Client: Which surface of the target does this minibinder cover?

Consultant: The target is cob(I)yrinic acid a,c-diamide adenosyltransferase, and the binder covers a broad patch made mostly of loops, where aromatic side chains lie among acidic and basic ones. Every structure and binding outcome here is a computed prediction, not a measurement.

Client: The target sequence is: MKNGLTHIYCGDGKGKTTAATGLAVRAAGSGMKVLFSRFLKNEDSGELKILDAVEGITVLHMDKSFGFFNTLSDAEKAEAQETYARLWDTVCEKALSGEYDMLVVDEFMAAYHYGLIDHAKSLAFLEKKPKELEVVLTGRNPDEKLIGLADYVSEIRKIKHPFDREIQARRGIEY

The starting binder, 80 residues long, is: QRPLTEALFRALEKLAALLGPNERRDMARYLGRMTEAAERGETDEAARREFLRASGLPGDIVFTLAELQALSLMVFRFMS

This is the structural model for those sequences.
């Protein structure tokens, strides 16, 4: 009998999304079906198209861009919240369907902190998830309730950073 | 057309500090696209328009290469 565990990749260092993506690819390579969802996406450089092309990985994200959440009016924030709430409901419905062995939610923490992922609903989902479902969450500063529900919490620490030498971010590496 | 003012630079700095990681990556990507075009003596109008729209700024702001490089480095300061 397979027990699915809950992972959090957090911390201020580079590599949270990369670690979750690598785990998704490993799982798919072993014959698992992976649902990969990303929140707060305005536009992608093509990486989600590559993931969706991997046998065993299904990408679920929004096509609509709201712009940067903190620039929105109250009315625009409410519209964004409604739209992201529907995305989260769809993610949970698919995760509960039995079609998938792993759920990845990239940038879960930011969406959670902005209120785009409802706190009570998400905590209930994590507590009562299908026993065999592996769950992988990314983002900075998970609260104590989320940490308490996780089986792995892996903190990537920023030890050294190119900004300190005024080195620019590079296409395909940092963005 | 209006230039990037110091007040606008500081507003963008405050915004970058509040963004989530994927949003910062998007901000860096828009600026990176504009910088690459500017290095070729061109403009990436789609990237400029989307950056300004996403940032809640007027659509007639234009950027020099030096300004784009400064903004890009500023955003990178807040990235992982």
């Amino acid at each position: 009998m397979k027990n699915g565990l809950t992972h959090i990749y957090c911390g201020d260092g580079k590599g949270k999304t990369t670690a979750a993506t690598g785990l998704a690819v490993r799982a798919a390579g072993s014959g698992m079906k992976v649902l990969f969802s990303r929140f707060l996406k305005n536009e992608d450089s093509g990486e989600l198209k590559i993931l969706d092309a991997v046998e065993g990985i299904t990408v679920l994200h929004m096509d609509k861009s709201f712009g940067f959440f903190n620039t929105l009016s109250d009315a625009e924030k409410a519209e964004a919240q409604e739209t992201y709430a529907r995305l989260w409901d769809t993610v949970c419905e698919k995760a509960l369907s039995g079609e998938y062995d792993m759920l990845v939610v990239d940038e879960f923490m930011a969406a959670y902190h902005y209120g785009l992922i409802d706190h009570a609903k998400s905590l209930a989902f994590l507590e009562k998830k299908p026993k065999e479902l592996e769950v992988v969450l990314t983002g900075r500063n998970p609260d104590e309730k989320l940490i308490g529900l996780a089986d792995y919490v892996s903190e990537i620490r920023k030890i050294k950073h190119p900004f300190d030498r005024e080195i620019q971010a590079r296409r395909g590496i940092e963005y | 057309q209006r230039p990037l003012t110091e007040a606008l630079f500081r507003a963008l700095e405050k915004l970058a500090a509040l963004l989530g990681p994927n949003e910062r990556r998007d901000m860096a990507r828009y600026l990176g696209r504009m910088t690459e075009a500017a290095e070729r003596g061109e403009t990436d109008e789609a990237a400029r328009r989307e950056f300004l729209r996403a940032s809640g700024l007027p659509g007639d702001i234009v950027f020099t290469l030096a300004e784009l490089q400064a903004l890009s480095l500023m955003v990178f300061r807040f990235m992982s």

That is our working design for now. The first candidate is Glu23Val, in binder helix 2. Glu23 rests against target Phe68 and hydrogen-bonds to target Tyr114 and the Phe69 backbone. Is this variant worth pursuing for binding?

Consultant: No, it is predicted to bind far worse, and no reliable bound arrangement emerges. Valine's short, nonpolar side chain can make neither hydrogen bond, so the change probably removes an anchor.

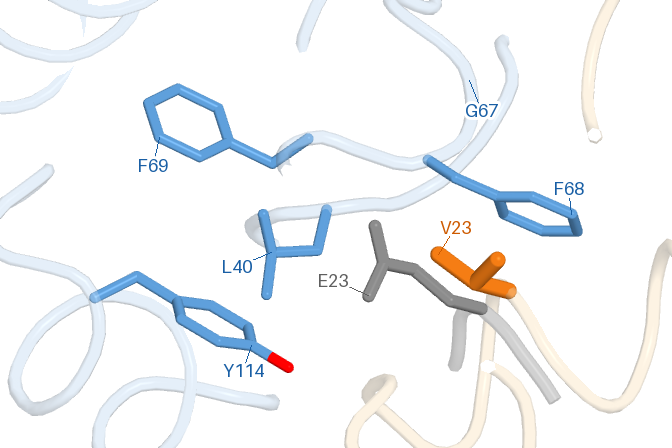
Glu23Val, with the old side chain gray, the new one orange, and target residues including Phe68, Phe69 and Tyr114 blue. Dashes in these pictures mark polar contacts in a single prediction; the text goes by what most predictions agree on, which may be fewer bonds.

Client: Take Arg25Thr + Ser80His. Binder Arg25 touches target Tyr175 and sits near the similarly charged Arg38. Ser80, at the binder's tip, meets target Gly13 and Lys14 and hydrogen-bonds with Asp12, Lys16 and His161. Does the pair favour binding or disfavour it?

Consultant: Disfavours it heavily in the prediction. Thr25 still touches target Tyr175, but His80 keeps only the Gly13 contact, and binder Glu36 stops packing against target Arg171. Losing the serine's hydrogen bonds is a plausible cause, though the two changes cannot be separated.

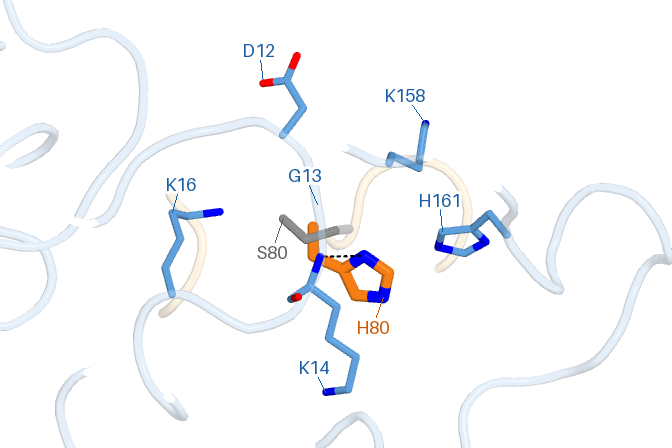
Ser80His beside target Asp12, Gly13, Lys14, Lys16 and His161.

Client: Binder Gly20, in the loop before helix 2, makes a backbone hydrogen bond to target Tyr114. What does Gly20Ser do to affinity for the target?

Consultant: Raises the predicted affinity, so this becomes the working design. Ser20 keeps the backbone bond, nestles against Tyr114 and adds a hydrogen bond to target Glu107. Nearby, binder Asp26 gains contact with target Lys41, while binder Arg25 leaves target Arg38 and Tyr175 for the vicinity of Lys41. The gain likely comes from a small hydroxyl group reaching a carboxylate where glycine offers no side chain.

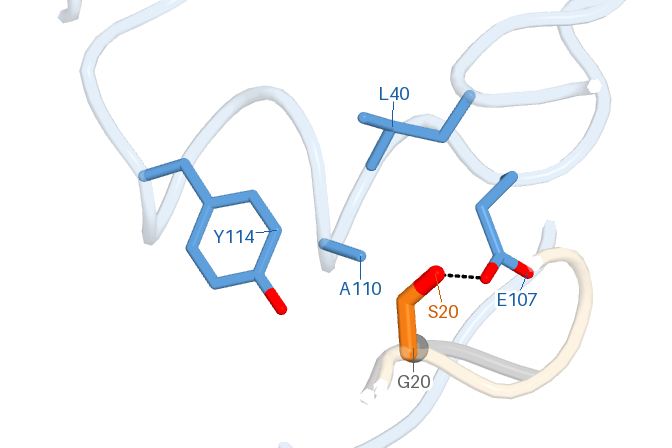
Gly20Ser with target Leu40, Glu107, Ala110 and Tyr114.

Client: Now Arg33Asn + Phe76Thr. Binder Arg33 forms a salt bridge with target Glu43. Phe76, in binder helix 4, lies among target His161, Pro162, Ile167, Gln168, Ala169 and Glu174. Tell me whether this binds better or worse than the working design.

Consultant: Neither; predicted binding looks about equal, and the pair is not kept. Asn33 hydrogen-bonds to target Arg171. Thr76 touches target Phe163, Gln168 and Ala169 and bonds to the Ala169 backbone. New polar contacts may offset the lost salt bridge and ring packing.

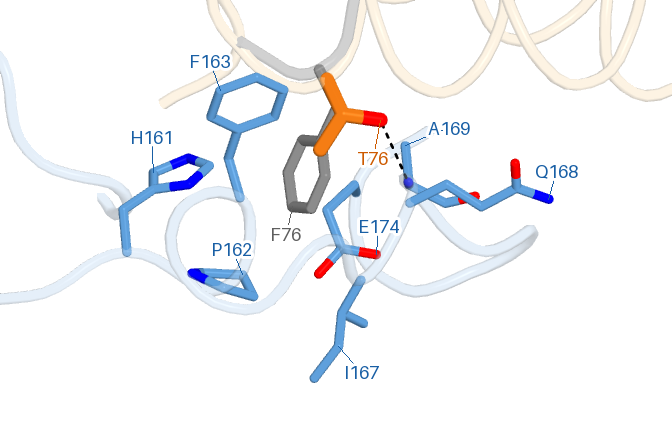
Phe76Thr among target His161, Phe163, Gln168 and Ala169.

Client: Binder Met27 leans on target Phe68, and the backbone of binder Gln69 hydrogen-bonds to target Gln168. Would Met27Leu + Gln69Asn bind more weakly than the working design, or more strongly?

Consultant: Far more weakly, the prediction suggests, with no dependable placement on the target. Branched leucine may fit Phe68 less well than flexible methionine, or asparagine may unsettle helix 4. Either change could be responsible.

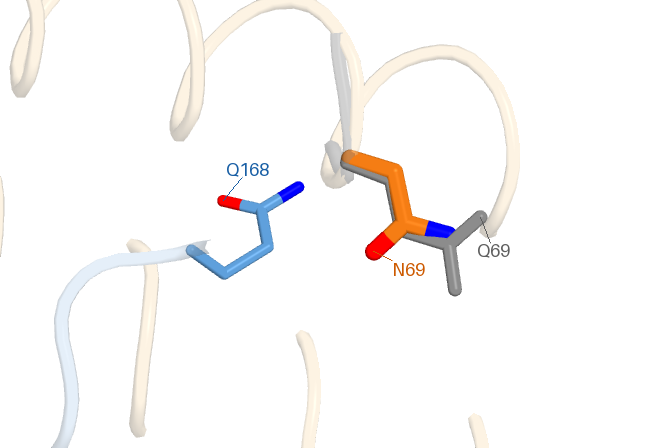
Gln69Asn near target Gln168, with the variant laid onto the earlier design's pose.

Client: Leu73, in binder helix 4, contacts target Phe163 and Glu166, and its backbone bonds to Gln168. Is Leu73Pro worth pursuing for binding?

Consultant: No, its computed binding is much worse, and the complex is too uncertain to read contacts from. Proline lacks the backbone amide hydrogen that a helix relies on, so it probably distorts helix 4 as well as removing leucine's packing.

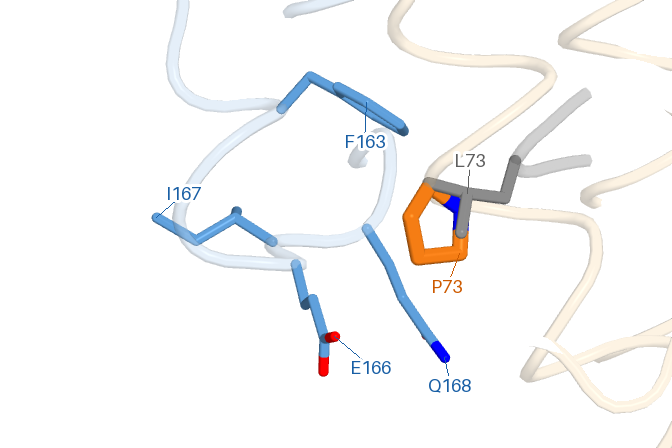
Leu73Pro with target Phe163, Glu166, Ile167 and Gln168.

Client: Consider Glu23Asp + Phe76Tyr. Binder Glu23 links target Phe69 and Tyr114, while binder Phe76 sits against the target stretch from His161 to Glu174. Does this favour binding or disfavour it?

Consultant: It is predicted to disfavour it strongly, leaving the binder's position unresolved. Both changes look conservative, but aspartate is a carbon shorter and may not reach glutamate's partners, while tyrosine's hydroxyl may crowd its site. Their shares of the loss are unknown.

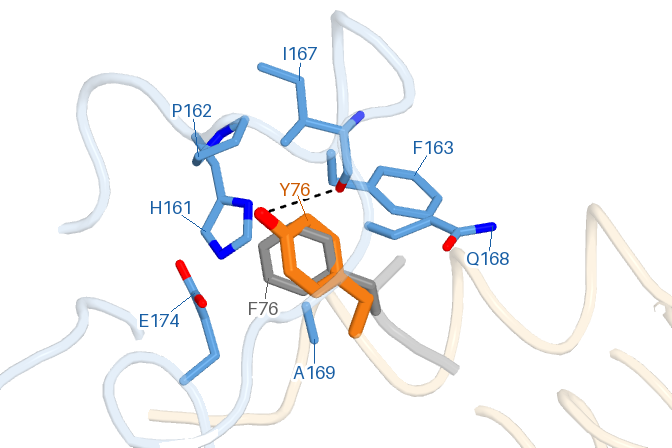
Phe76Tyr among target His161, Pro162, Ile167, Ala169 and Glu174.

Client: Ser55, in binder helix 3, touches target Phe68, and binder Leu73 lies against target Phe163 and Glu166. What does Ser55Ala + Leu73Pro do to affinity?

Consultant: Lowers the modelled affinity sharply, without a trustworthy complex. Leu73Pro does that alone, so this candidate says little about alanine at binder position 55.

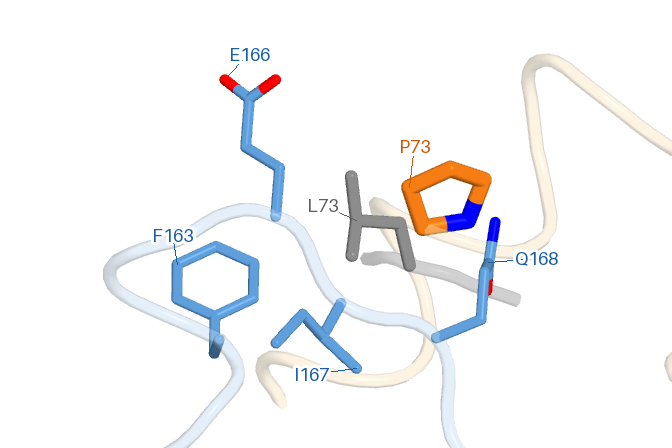
Leu73Pro near target Phe163, Glu166 and Gln168, with the variant overlaid on the earlier design's pose.

Client: Pro21 begins binder helix 2 and rests on target Glu107. Tell me whether Pro21Arg leaves binding better or worse than in the working design.

Consultant: Much worse, as predicted, and no credible bound position appears. Arginine near a glutamate sounds attractive, but proline suits a helix's first turn and may hold its neighbours in place. A long, flexible side chain could lose that rigidity and crowd the site.

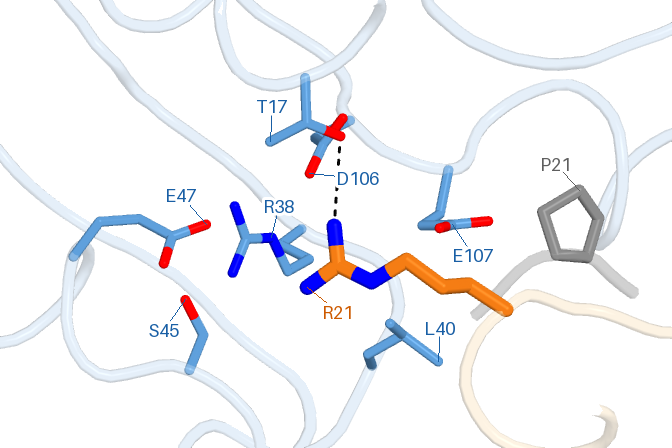
Pro21Arg with target residues including Arg38, Leu40, Asp106 and Glu107.

Client: Binder Ser55 contacts target Phe68, and binder Arg77, in helix 4, lies along target Phe163. Would Ser55Arg + Arg77Gln bind more weakly or more strongly?

Consultant: Much more weakly is the expectation. Both new side chains keep those aromatic partners, so the local contacts do not explain it. Elsewhere, binder Leu18 loses its backbone hydrogen bonds to target Asn70 and Tyr114, which may reflect a shift in how the binder sits.

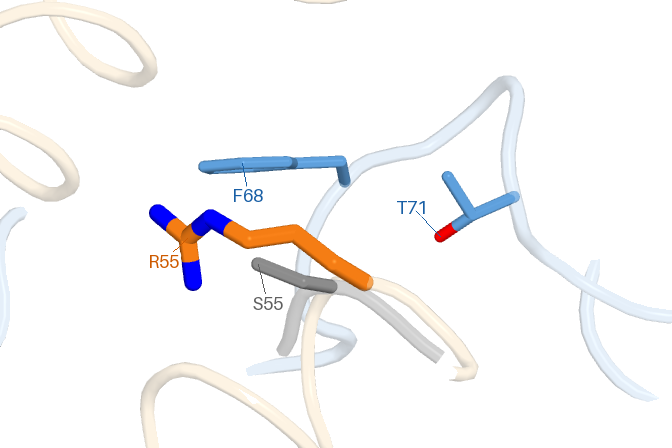
Ser55Arg beside target Phe68 and Thr71.

Client: Next is Leu18Phe + Glu23Lys. Leu18, in binder helix 1, makes those backbone bonds, and binder Glu23 engages target Phe68, Phe69 and Tyr114. Is this variant worth pursuing?

Consultant: No, predicted binding is far poorer, with no reliable contacts to describe. Lysine reverses the charge and cannot accept hydrogen bonds as glutamate does. That fits the other losses involving position 23, though Phe18 may contribute too.

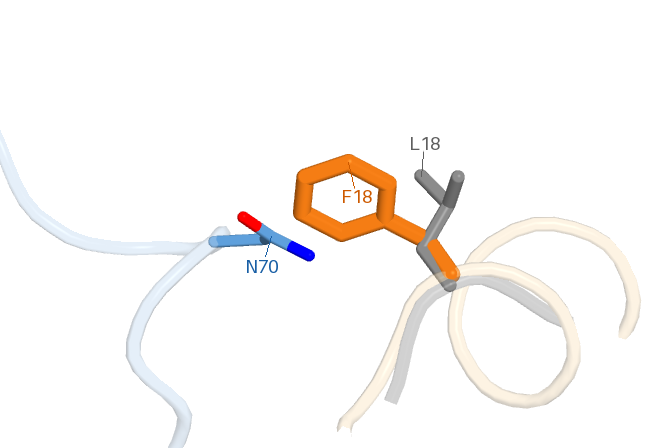
Leu18Phe near target Asn70, with the variant placed on the earlier design's pose.

Client: Binder Arg77 has target Phe163 as its packing partner. Does Arg77Trp favour binding or disfavour it?

Consultant: Disfavours it greatly in the modelling, and where the binder sits becomes uncertain. An aromatic neighbour does not guarantee room for another ring. Arginine's slender chain and charge may both matter here, although the contacts cannot settle that.

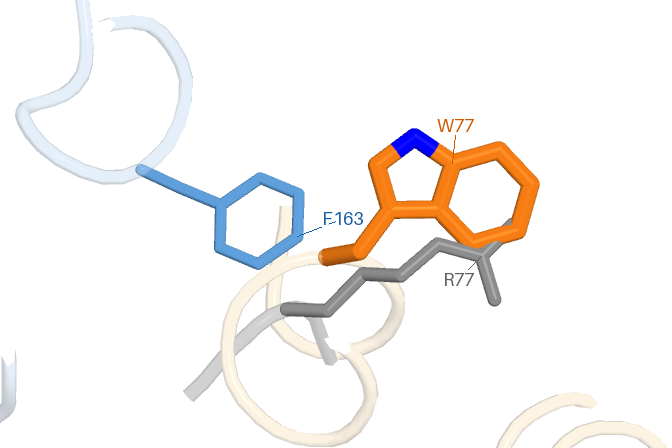
Arg77Trp beside target Phe163.

Client: Binder Met27 presses on target Phe68. Met79, in the binder's tail, touches target Glu174 and bonds through its backbone to Lys158 and His161. What does Met27Ile + Met79Trp do to affinity?

Consultant: Lowers it steeply, by prediction, with no convincing docked arrangement. Isoleucine, like leucine, is branched and may suit Phe68 poorly, while bulky tryptophan could displace the tail. Neither effect is isolated.

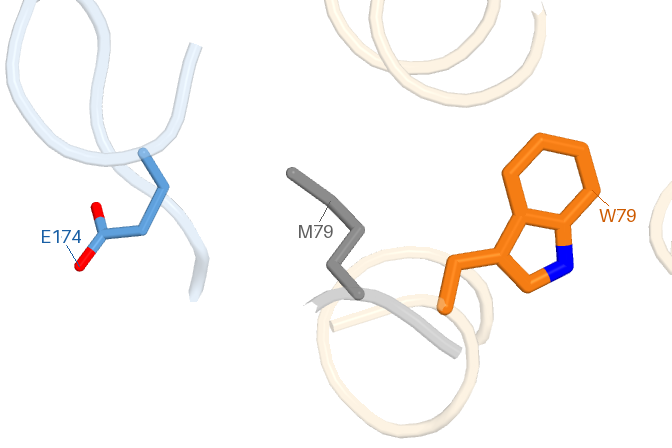
Met79Trp near target Glu174, with the variant superposed on the earlier design's pose.

Client: How about Leu18Glu + Arg29Ser? Binder Leu18 has its backbone bonds to target Asn70 and Tyr114. Arg29, in binder helix 2, touches target Glu43, Ser45 and Tyr175, bonds to the Tyr175 backbone and lies near Lys41. Is binding better or worse than in the working design?

Consultant: Better, the prediction says, so both changes join Gly20Ser in the working design. Glu18 only grazes Asn70 and Tyr114, while Ser29 stays against Glu43 and Tyr175. Binder Glu23 gains contact with target Leu40, and binder Arg25 is no longer close to Lys41. Less positive charge around that lysine may outweigh the lost hydrogen bonds, but neither change can take the credit alone.

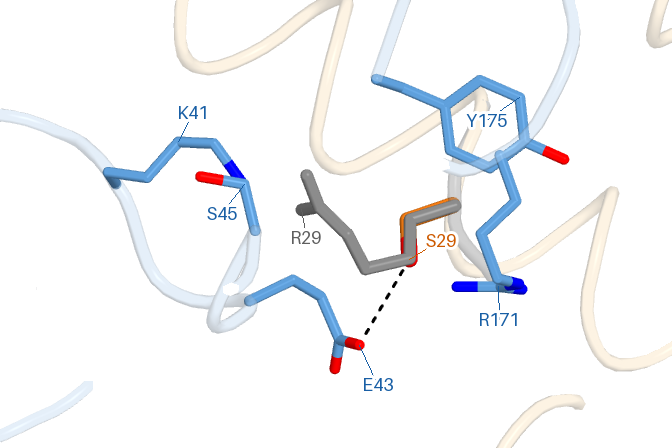
Arg29Ser with target Lys41, Glu43, Ser45, Arg171 and Tyr175.

Client: Arg24, in binder helix 2, sits close to another positive side chain, target Arg140. Would Arg24Glu bind more weakly than the working design, or more strongly?

Consultant: More strongly, according to the prediction, and the change is kept. Glu24 forms a salt bridge with Arg140, probably turning repulsion into attraction. Binder Asn22 also gains a hydrogen bond to target Asp106, and binder Asp26 reaches Phe68, although binder Ser20 lets go of target Tyr114 and binder Glu23 of Leu40.

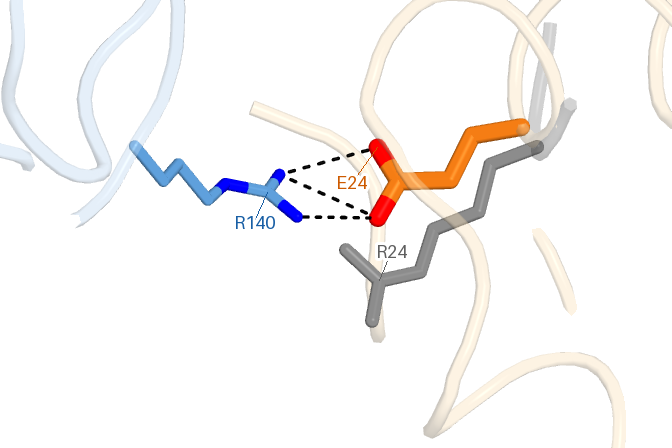
Arg24Glu beside target Arg140.

Client: Which design is best overall?

Consultant: The one carrying Leu18Glu + Gly20Ser + Arg24Glu + Arg29Ser. It is predicted to bind far better than the start, with a confidently modelled interface. Its sequence is: QRPLTEALFRALEKLAAELSPNEERDMASYLGRMTEAAERGETDEAARREFLRASGLPGDIVFTLAELQALSLMVFRFMS

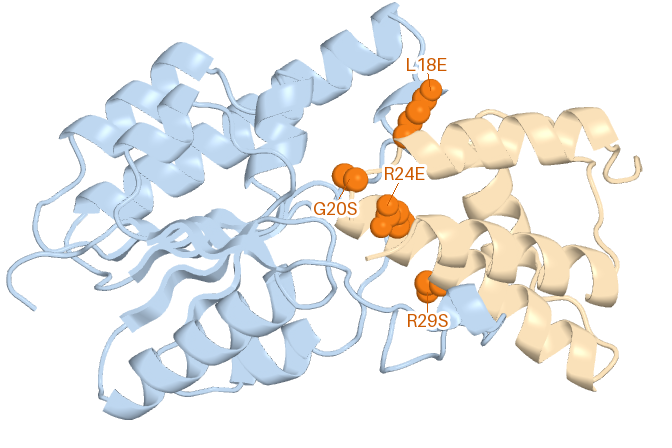
The whole final complex, with the target pale blue, the binder pale orange, and side chains that differ from the start as orange spheres.

Client: So what does this target want from a binder?

Consultant: The predictions favour a helix 2 that matches the target's polar groups. That means glutamate at binder position 23 to reach target Tyr114 and the Phe69 backbone, glutamate at 24 facing target Arg140, and probably little positive charge near target Lys41, which pairs with binder Asp26. Leading into that helix, they favour a small polar serine at 20 and proline at 21, both against target Glu107. Glu18 and Ser29 are supported only as a pair.

Target Phe68 is surrounded by binder Leu15, Leu19, Met27, Tyr30 and Ala54, a largely nonpolar cradle. On helix 4, Leu73, Phe76 and Arg77 cover target Phe163, and the small Ser80 ties down the tail with hydrogen bonds. Position 76 has some latitude, since threonine is tolerated alongside Arg33Asn.

The predictions argue against replacing binder Glu23 or Pro21, putting proline inside helix 4, or placing tryptophan at 77. Branched residues at 27 and bulkier ones at 55, 79 or 80 also look risky, though that evidence comes only from paired changes.